# Nanobody mutations against a Paenibacillus WYL domain-containing protein

Target, a WYL domain-containing protein from Paenibacillus: MSIWVFRNDESSLYVRFKYDEQMVMKIREIPGRKWVSDKKIWLIPFTAESIQLLQTLFEGTKIYVDAVLMEECGLFNNEVHTQDHIPSYL

Starting nanobody binder, numbered sequentially like the target: QVQLVESGGGSVQAGGSLRLSCAASGQTEGIVVYGWFRQAPGKEREGVAALYWITGKTYYADSVKGRFTVSLDNAKNTVYLQMNSLKPEDTALYYCAARPGSSDGLLDPAKYNYWGQGTQVTVSA

All structures and effects on binding described here are computed predictions, not measurements.

## p.Glu29Asp + p.Ile54Gln

Per the model, binding after these mutations falls below that of the starting design. In CDR1, Glu29 lies against target Trp4, Arg16, Phe17 and Lys18, while Ile54 in CDR2 touches target Tyr14 and Lys39. Aspartate shortens the first side chain and glutamine makes the second polar. Either could loosen the fit, but the variant cannot be placed reliably.

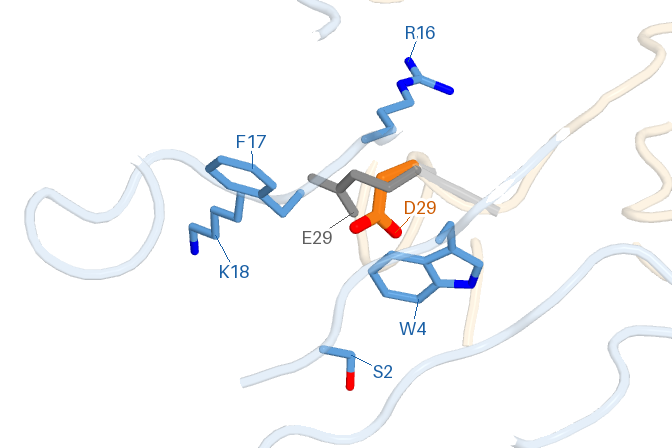
p.Glu29Asp laid onto the earlier pose near target Trp4, Arg16 and Lys18, with the old side chain gray, the new one orange and target residues blue. Each close-up shows one of several predicted models, with close polar atoms joined by dashes; the text counts only contacts that most of the models share.

## p.Glu29Asn + p.Pro100Leu

Given these mutations, the binder will likely bind the target worse. Asparagine removes length and negative charge beside target Arg16 and Lys18. Leucine frees the CDR3 backbone where Pro100 rests on target Gln83. With the binding position uncertain, their effects cannot be separated.

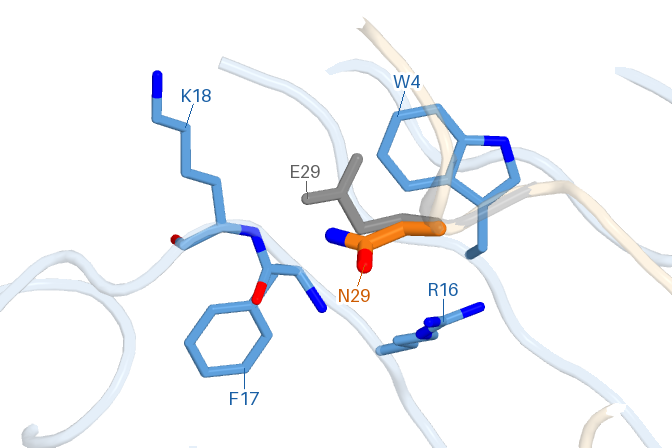
p.Glu29Asn laid onto the earlier pose near target Trp4, Arg16 and Lys18.

## p.Pro100Arg + p.Ser102Gly + p.Ala110Gly

Predicted binding after these CDR3 mutations is reduced. Arginine replaces the ring touching target Gln83, and Gly102 lacks the hydroxyl that bonds to target Asp66. Ala110 bonds to target His85 through its backbone, which glycine makes more flexible. A looser loop may explain why no dependable pose emerges.

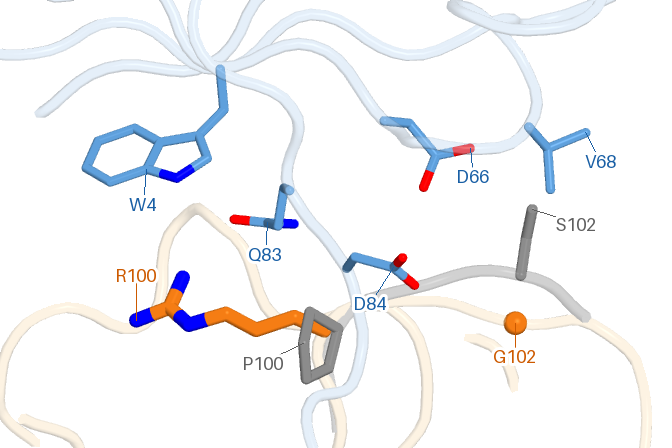
p.Pro100Arg and p.Ser102Gly laid onto the earlier pose near target Asp66 and Gln83.

## p.Trp53Thr + p.Pro100Val + p.Leu106Lys

Modelled binding moves downward with this trio. Trp53 in CDR2 covers target Arg16 and Ile41, a span too broad for threonine. Valine alters the contact with target Gln83, and lysine adds charge at a CDR3 position with no lasting contact. Losing the large ring is a plausible cause, though the variant's placement is unresolved.

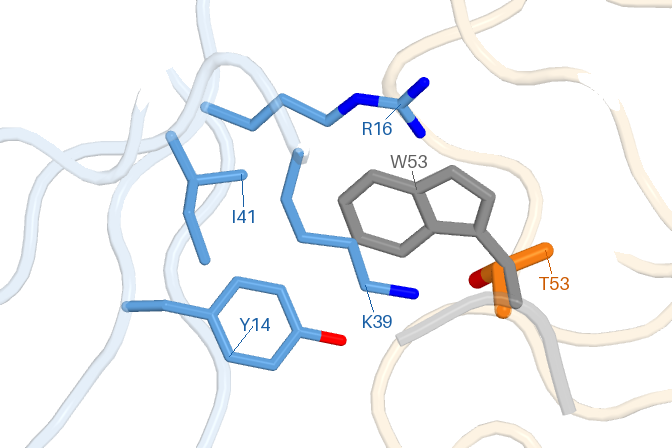
p.Trp53Thr laid onto the earlier pose near target Arg16 and Ile41.

## p.Leu106Gly + p.Pro109Trp + p.Ala110Thr

With these CDR3 mutations, the binder is expected to bind better. Positions 106 and 109 make no persistent target contact before or after. Thr110 gives up alanine's backbone hydrogen bond to target His85 and only grazes target Ser88, while binder Ser102 gains a backbone bond to target Asp66. The benefit may therefore come indirectly, through loop shape. All three mutations carry forward.

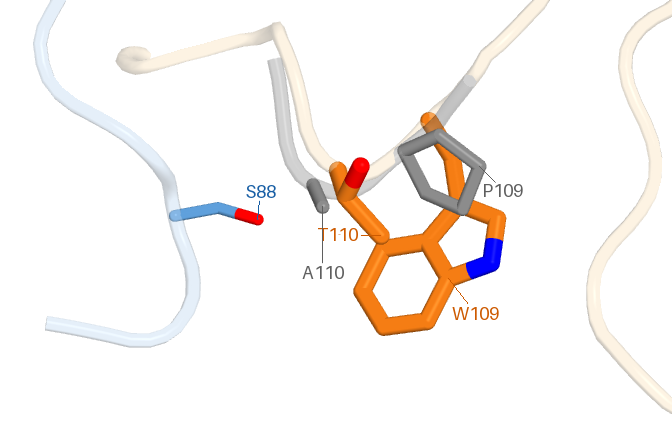
p.Ala110Thr and p.Pro109Trp with target Ser88.

## p.Glu29Ile + p.Gly30Phe + p.Ser102Glu

Predicted binding drops sharply relative to the best design so far. Isoleucine cannot form the salt bridge that Glu29 now makes with target Lys18. Phenylalanine adds bulk where the Gly30 backbone bonds to target Gln83, and Glu102 puts an acid in place of a hydrogen-bond donor to target Asp66. Crowding and charge repulsion are both possible, but there is no reliable pose to inspect.

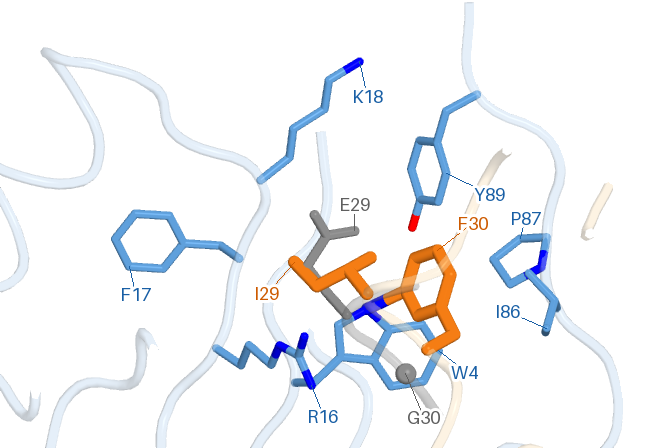
p.Glu29Ile and p.Gly30Phe near target Trp4, Arg16 and Lys18.

## p.Trp53Met + p.Ile54Pro + p.Gly101Thr

Per the model, binding after these mutations moves far downward, and the docking becomes uncertain. Methionine lacks the flat ring that Trp53 lays against target Arg16 and Lys39. Ile54 touches target Tyr14 and Ile41 and bonds through its backbone to target Lys39; proline, rigid and without an amide hydrogen, may disrupt this arrangement. Threonine also constrains position 101, where glycine skims target Asp66 and His85.

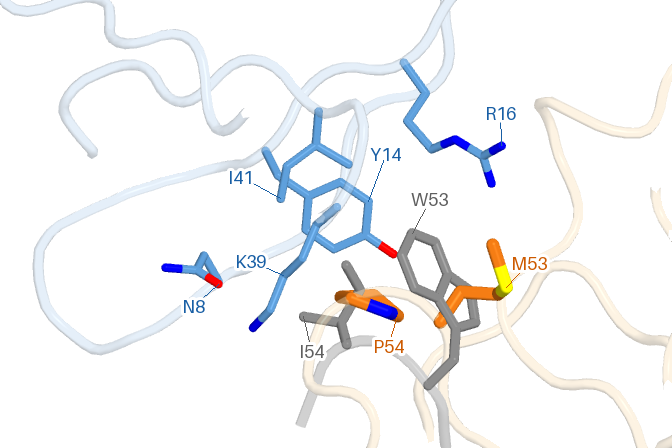
p.Ile54Pro and p.Trp53Met near target Tyr14, Arg16, Lys39 and Ile41.

## p.Glu29Gly + p.Ser103Tyr + p.Thr110Trp

Given this set, the binder will likely bind much worse. Glycine removes the side chain that meets target Trp4 and pairs with target Lys18. Large rings replace Ser103 and Thr110, which only brush target Val68 and Ser88, respectively. As with each earlier replacement of Glu29, the model finds no trustworthy placement, although other mutations always accompany that change.

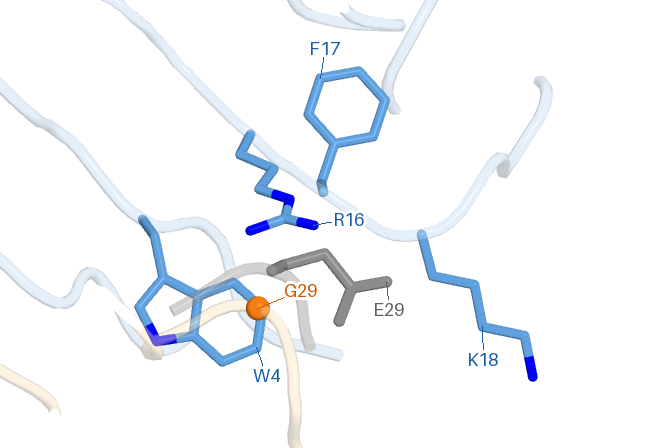
p.Glu29Gly near target Trp4, Arg16 and Lys18.

## p.Gly30Ser + p.Ser103Thr

Predicted binding after this pair is improved. Ser30 settles against target Trp4, replacing glycine's backbone bond to target Gln83, while Thr103 keeps serine's faint contact with target Val68. Binder Glu29 loses its backbone bond to target Arg16. Added contact with the target's tryptophan may outweigh the lost bonds, though neither mutation is tested alone. Both carry forward.

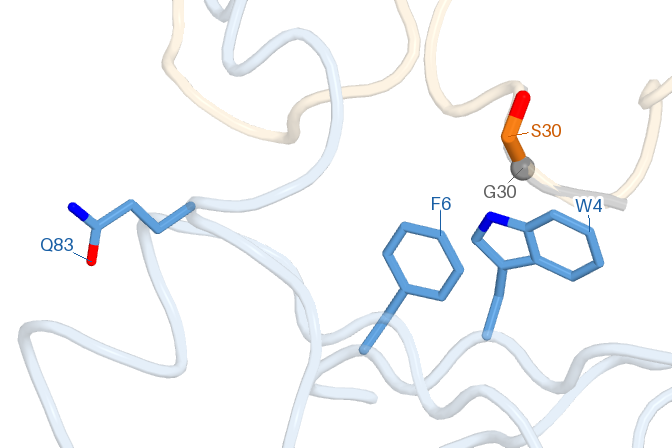
p.Gly30Ser near target Trp4, Phe6 and Gln83.

## p.Ser30Gly + p.Pro100Phe + p.Gly101Asn

Modelled binding moves strongly upward with these mutations. Pro100 by now only skims target Phe6 and Asp66, whereas Phe100 presses against target Trp4 and Gln83. The restored Gly30 has little contact with target Trp4, and position 101 still just brushes target Asp66.

The binder also shifts: its Trp53 reaches target Tyr14, its Asn113 bonds to target His85, and its Tyr114 bonds to target Gln83. Aromatic contact with target Trp4 plausibly favors this arrangement, but the credit belongs to the set, which becomes the best design so far.

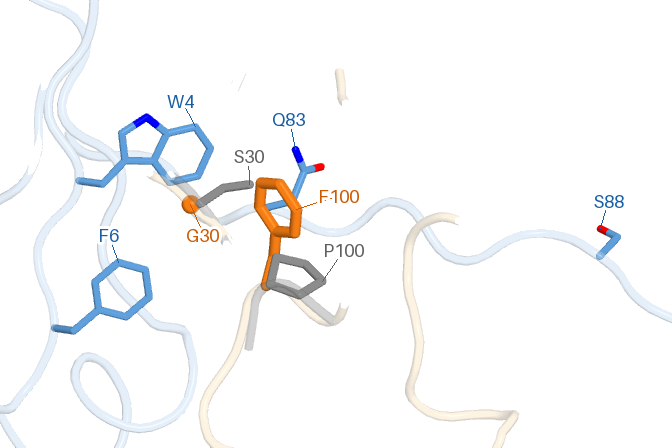
p.Pro100Phe and p.Ser30Gly near target Trp4, Phe6 and Gln83.

## p.Gly26Thr + p.Thr110Ser + p.Asn113Glu

With these mutations, the binder is expected to bind far worse. Thr26 loses the CDR1 glycine's backbone bond to target Lys18, and Ser110 loses a marginal contact with target Ile86. In CDR3, Glu113 still touches target His85 but makes none of asparagine's hydrogen bonds, perhaps partly because a carboxylate cannot donate one. Elsewhere, binder Glu29 loses its salt bridge, Gln27 leaves target Trp4, and Ile54 leaves target Ile41.

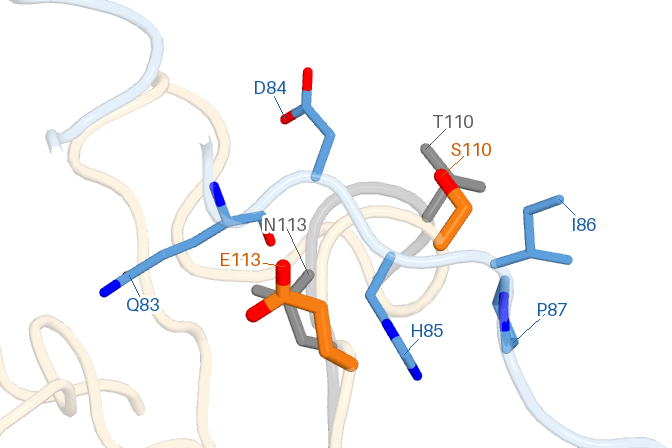
p.Asn113Glu and p.Thr110Ser near target His85 and Ile86.

## p.Gly30Ser + p.Asn113Arg

Predicted binding after this pair is greatly reduced, with no settled pose. Long, charged arginine may not reproduce asparagine's close hydrogen bonding with target His85. Serine replaces a glycine that skims target Trp4 and Phe6. It belonged to an earlier improvement, but may now compete with binder Phe100 for space.

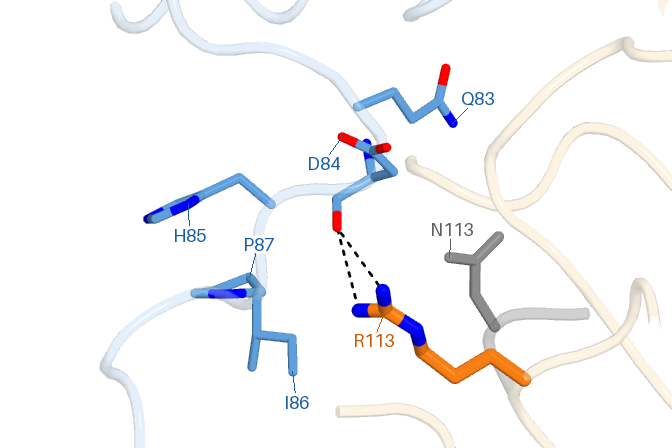
p.Asn113Arg near target Asp84, His85 and Ile86.

## p.Gly26Ser + p.Ile54Met + p.Asn113Trp

Per the model, binding after these mutations falls steeply. Met54 retains isoleucine's contacts and adds packing against target Lys39. Trp113 spreads over target Gln83, Asp84, His85 and Pro87 but forfeits the hydrogen bonds to His85. Ser26 detaches from target Lys18, as does the Glu29 salt bridge. Binder Gln27 also leaves target Trp4, and framework Asn74 loses its bond to target Lys39. Broader packing apparently cannot repay these losses.

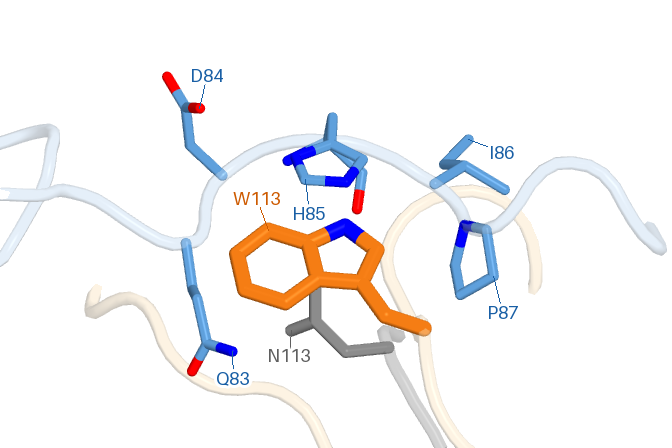
p.Asn113Trp near target Gln83, Asp84, His85 and Pro87.

## p.Thr103Lys + p.Tyr112Trp + p.Tyr114Phe

Given these CDR3 mutations, the binder will likely bind much worse. Phenylalanine keeps the ring with which Tyr114 touches target His85 but lacks the hydroxyl that bonds to target Gln83. Lysine brings charge near target Val68, and tryptophan enlarges a residue that grazes target Ile86 and Pro87. The model cannot place this variant securely, so the cause remains open.

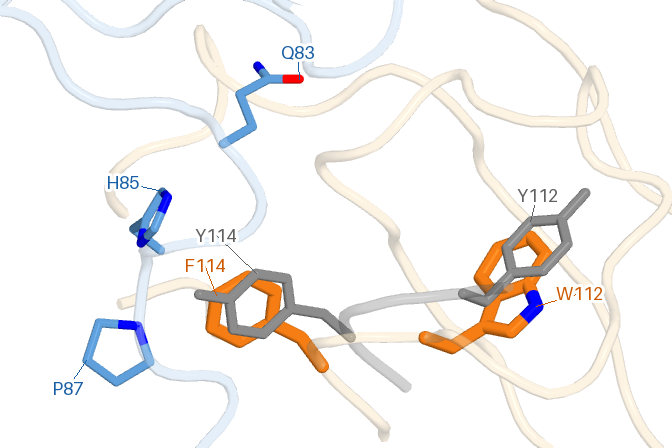
p.Tyr114Phe and p.Tyr112Trp near target Gln83, His85 and Pro87.

## p.Trp53Thr + p.Phe100Pro + p.Trp109Pro

Predicted binding after this trio is far weaker. Three aromatic contacts are removed together: Trp53 on target Tyr14, Arg16, Lys39 and Ile41; Phe100 on target Trp4 and Gln83; and Trp109, which now reaches target Tyr89. The smaller replacements probably cannot cover these surfaces, and no convincing pose remains.

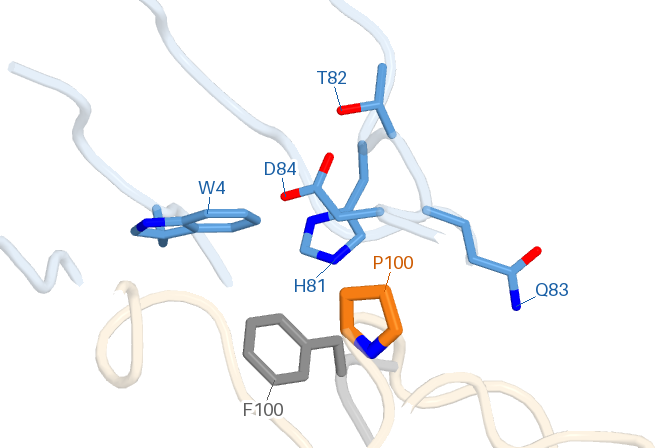
p.Phe100Pro near target Trp4 and Gln83.

## p.Gly26Ser + p.Ile54Leu

Modelled binding moves far downward with this pair. Leu54 keeps contact with target Tyr14 and the backbone bond to target Lys39, but its different branching no longer meets target Ile41. Ser26 again loses target Lys18. Binder Glu29 trades its salt bridge for a backbone bond to target Arg16, Asn74 loses its bond to target Lys39, and Asn113 loses its backbone bond to target His85. Every replacement of Gly26 coincides with losing the salt bridge, suggesting that glycine permits the required CDR1 shape.

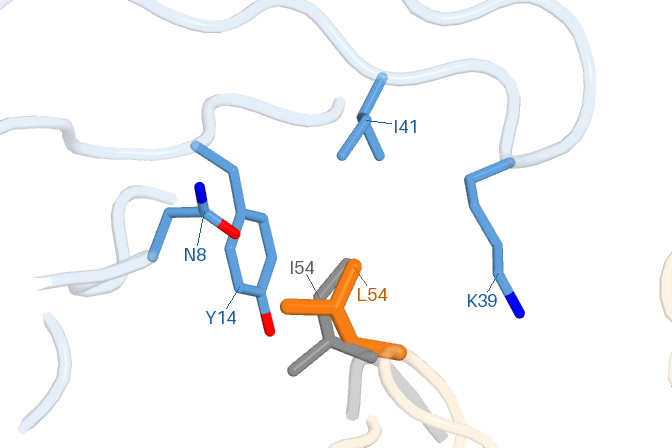
p.Ile54Leu near target Tyr14, Lys39 and Ile41.

## The resulting design

The best design overall carries p.Pro100Phe + p.Gly101Asn + p.Ser103Thr + p.Leu106Gly + p.Pro109Trp + p.Ala110Thr, all in CDR3. It is predicted to bind far better than the starting nanobody, with a confidently modelled interface.

Its sequence: QVQLVESGGGSVQAGGSLRLSCAASGQTEGIVVYGWFRQAPGKEREGVAALYWITGKTYYADSVKGRFTVSLDNAKNTVYLQMNSLKPEDTALYYCAARFNSTDGGLDWTKYNYWGQGTQVTVSA

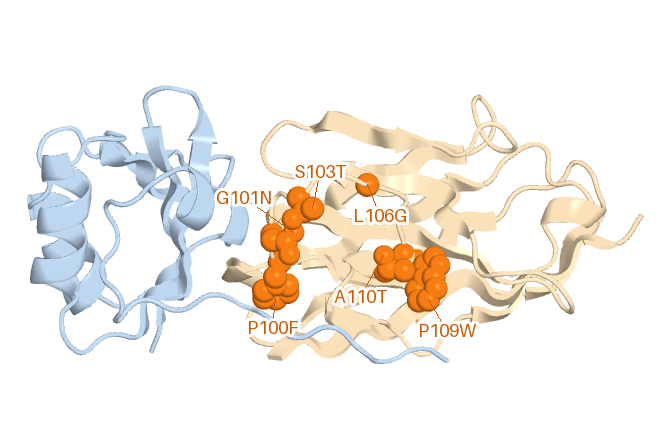
The whole final complex, with the target pale blue, the binder pale orange and side chains that differ from the start as orange spheres.

## What the target asks of a binder

Because mutations always come in groups, these preferences are inferences. In CDR1, the predictions favor glycine at 26 and a long acidic side chain at 29, both engaging target Lys18, with Gln27 against target Trp4 and Val32 against target Phe6. In CDR2, they favor tryptophan at 53 and isoleucine at 54 over target Tyr14, Arg16, Lys39 and Ile41, supported by framework Asn74.

In CDR3, they favor aromatic rings at 100, against target Trp4, and at 109, against target Tyr89, which framework Trp115 also contacts. Polar partners complete the interface: Ser102 for target Asp66, Asn113 for target His85 and Tyr114 for target Gln83.

The predictions disfavor adding a side chain at 26, shortening or neutralizing Glu29, shrinking the aromatic contacts, and placing charged or bulky residues at 113. Even conservative replacements deserve caution when they remove a hydroxyl or change the branching at a contact.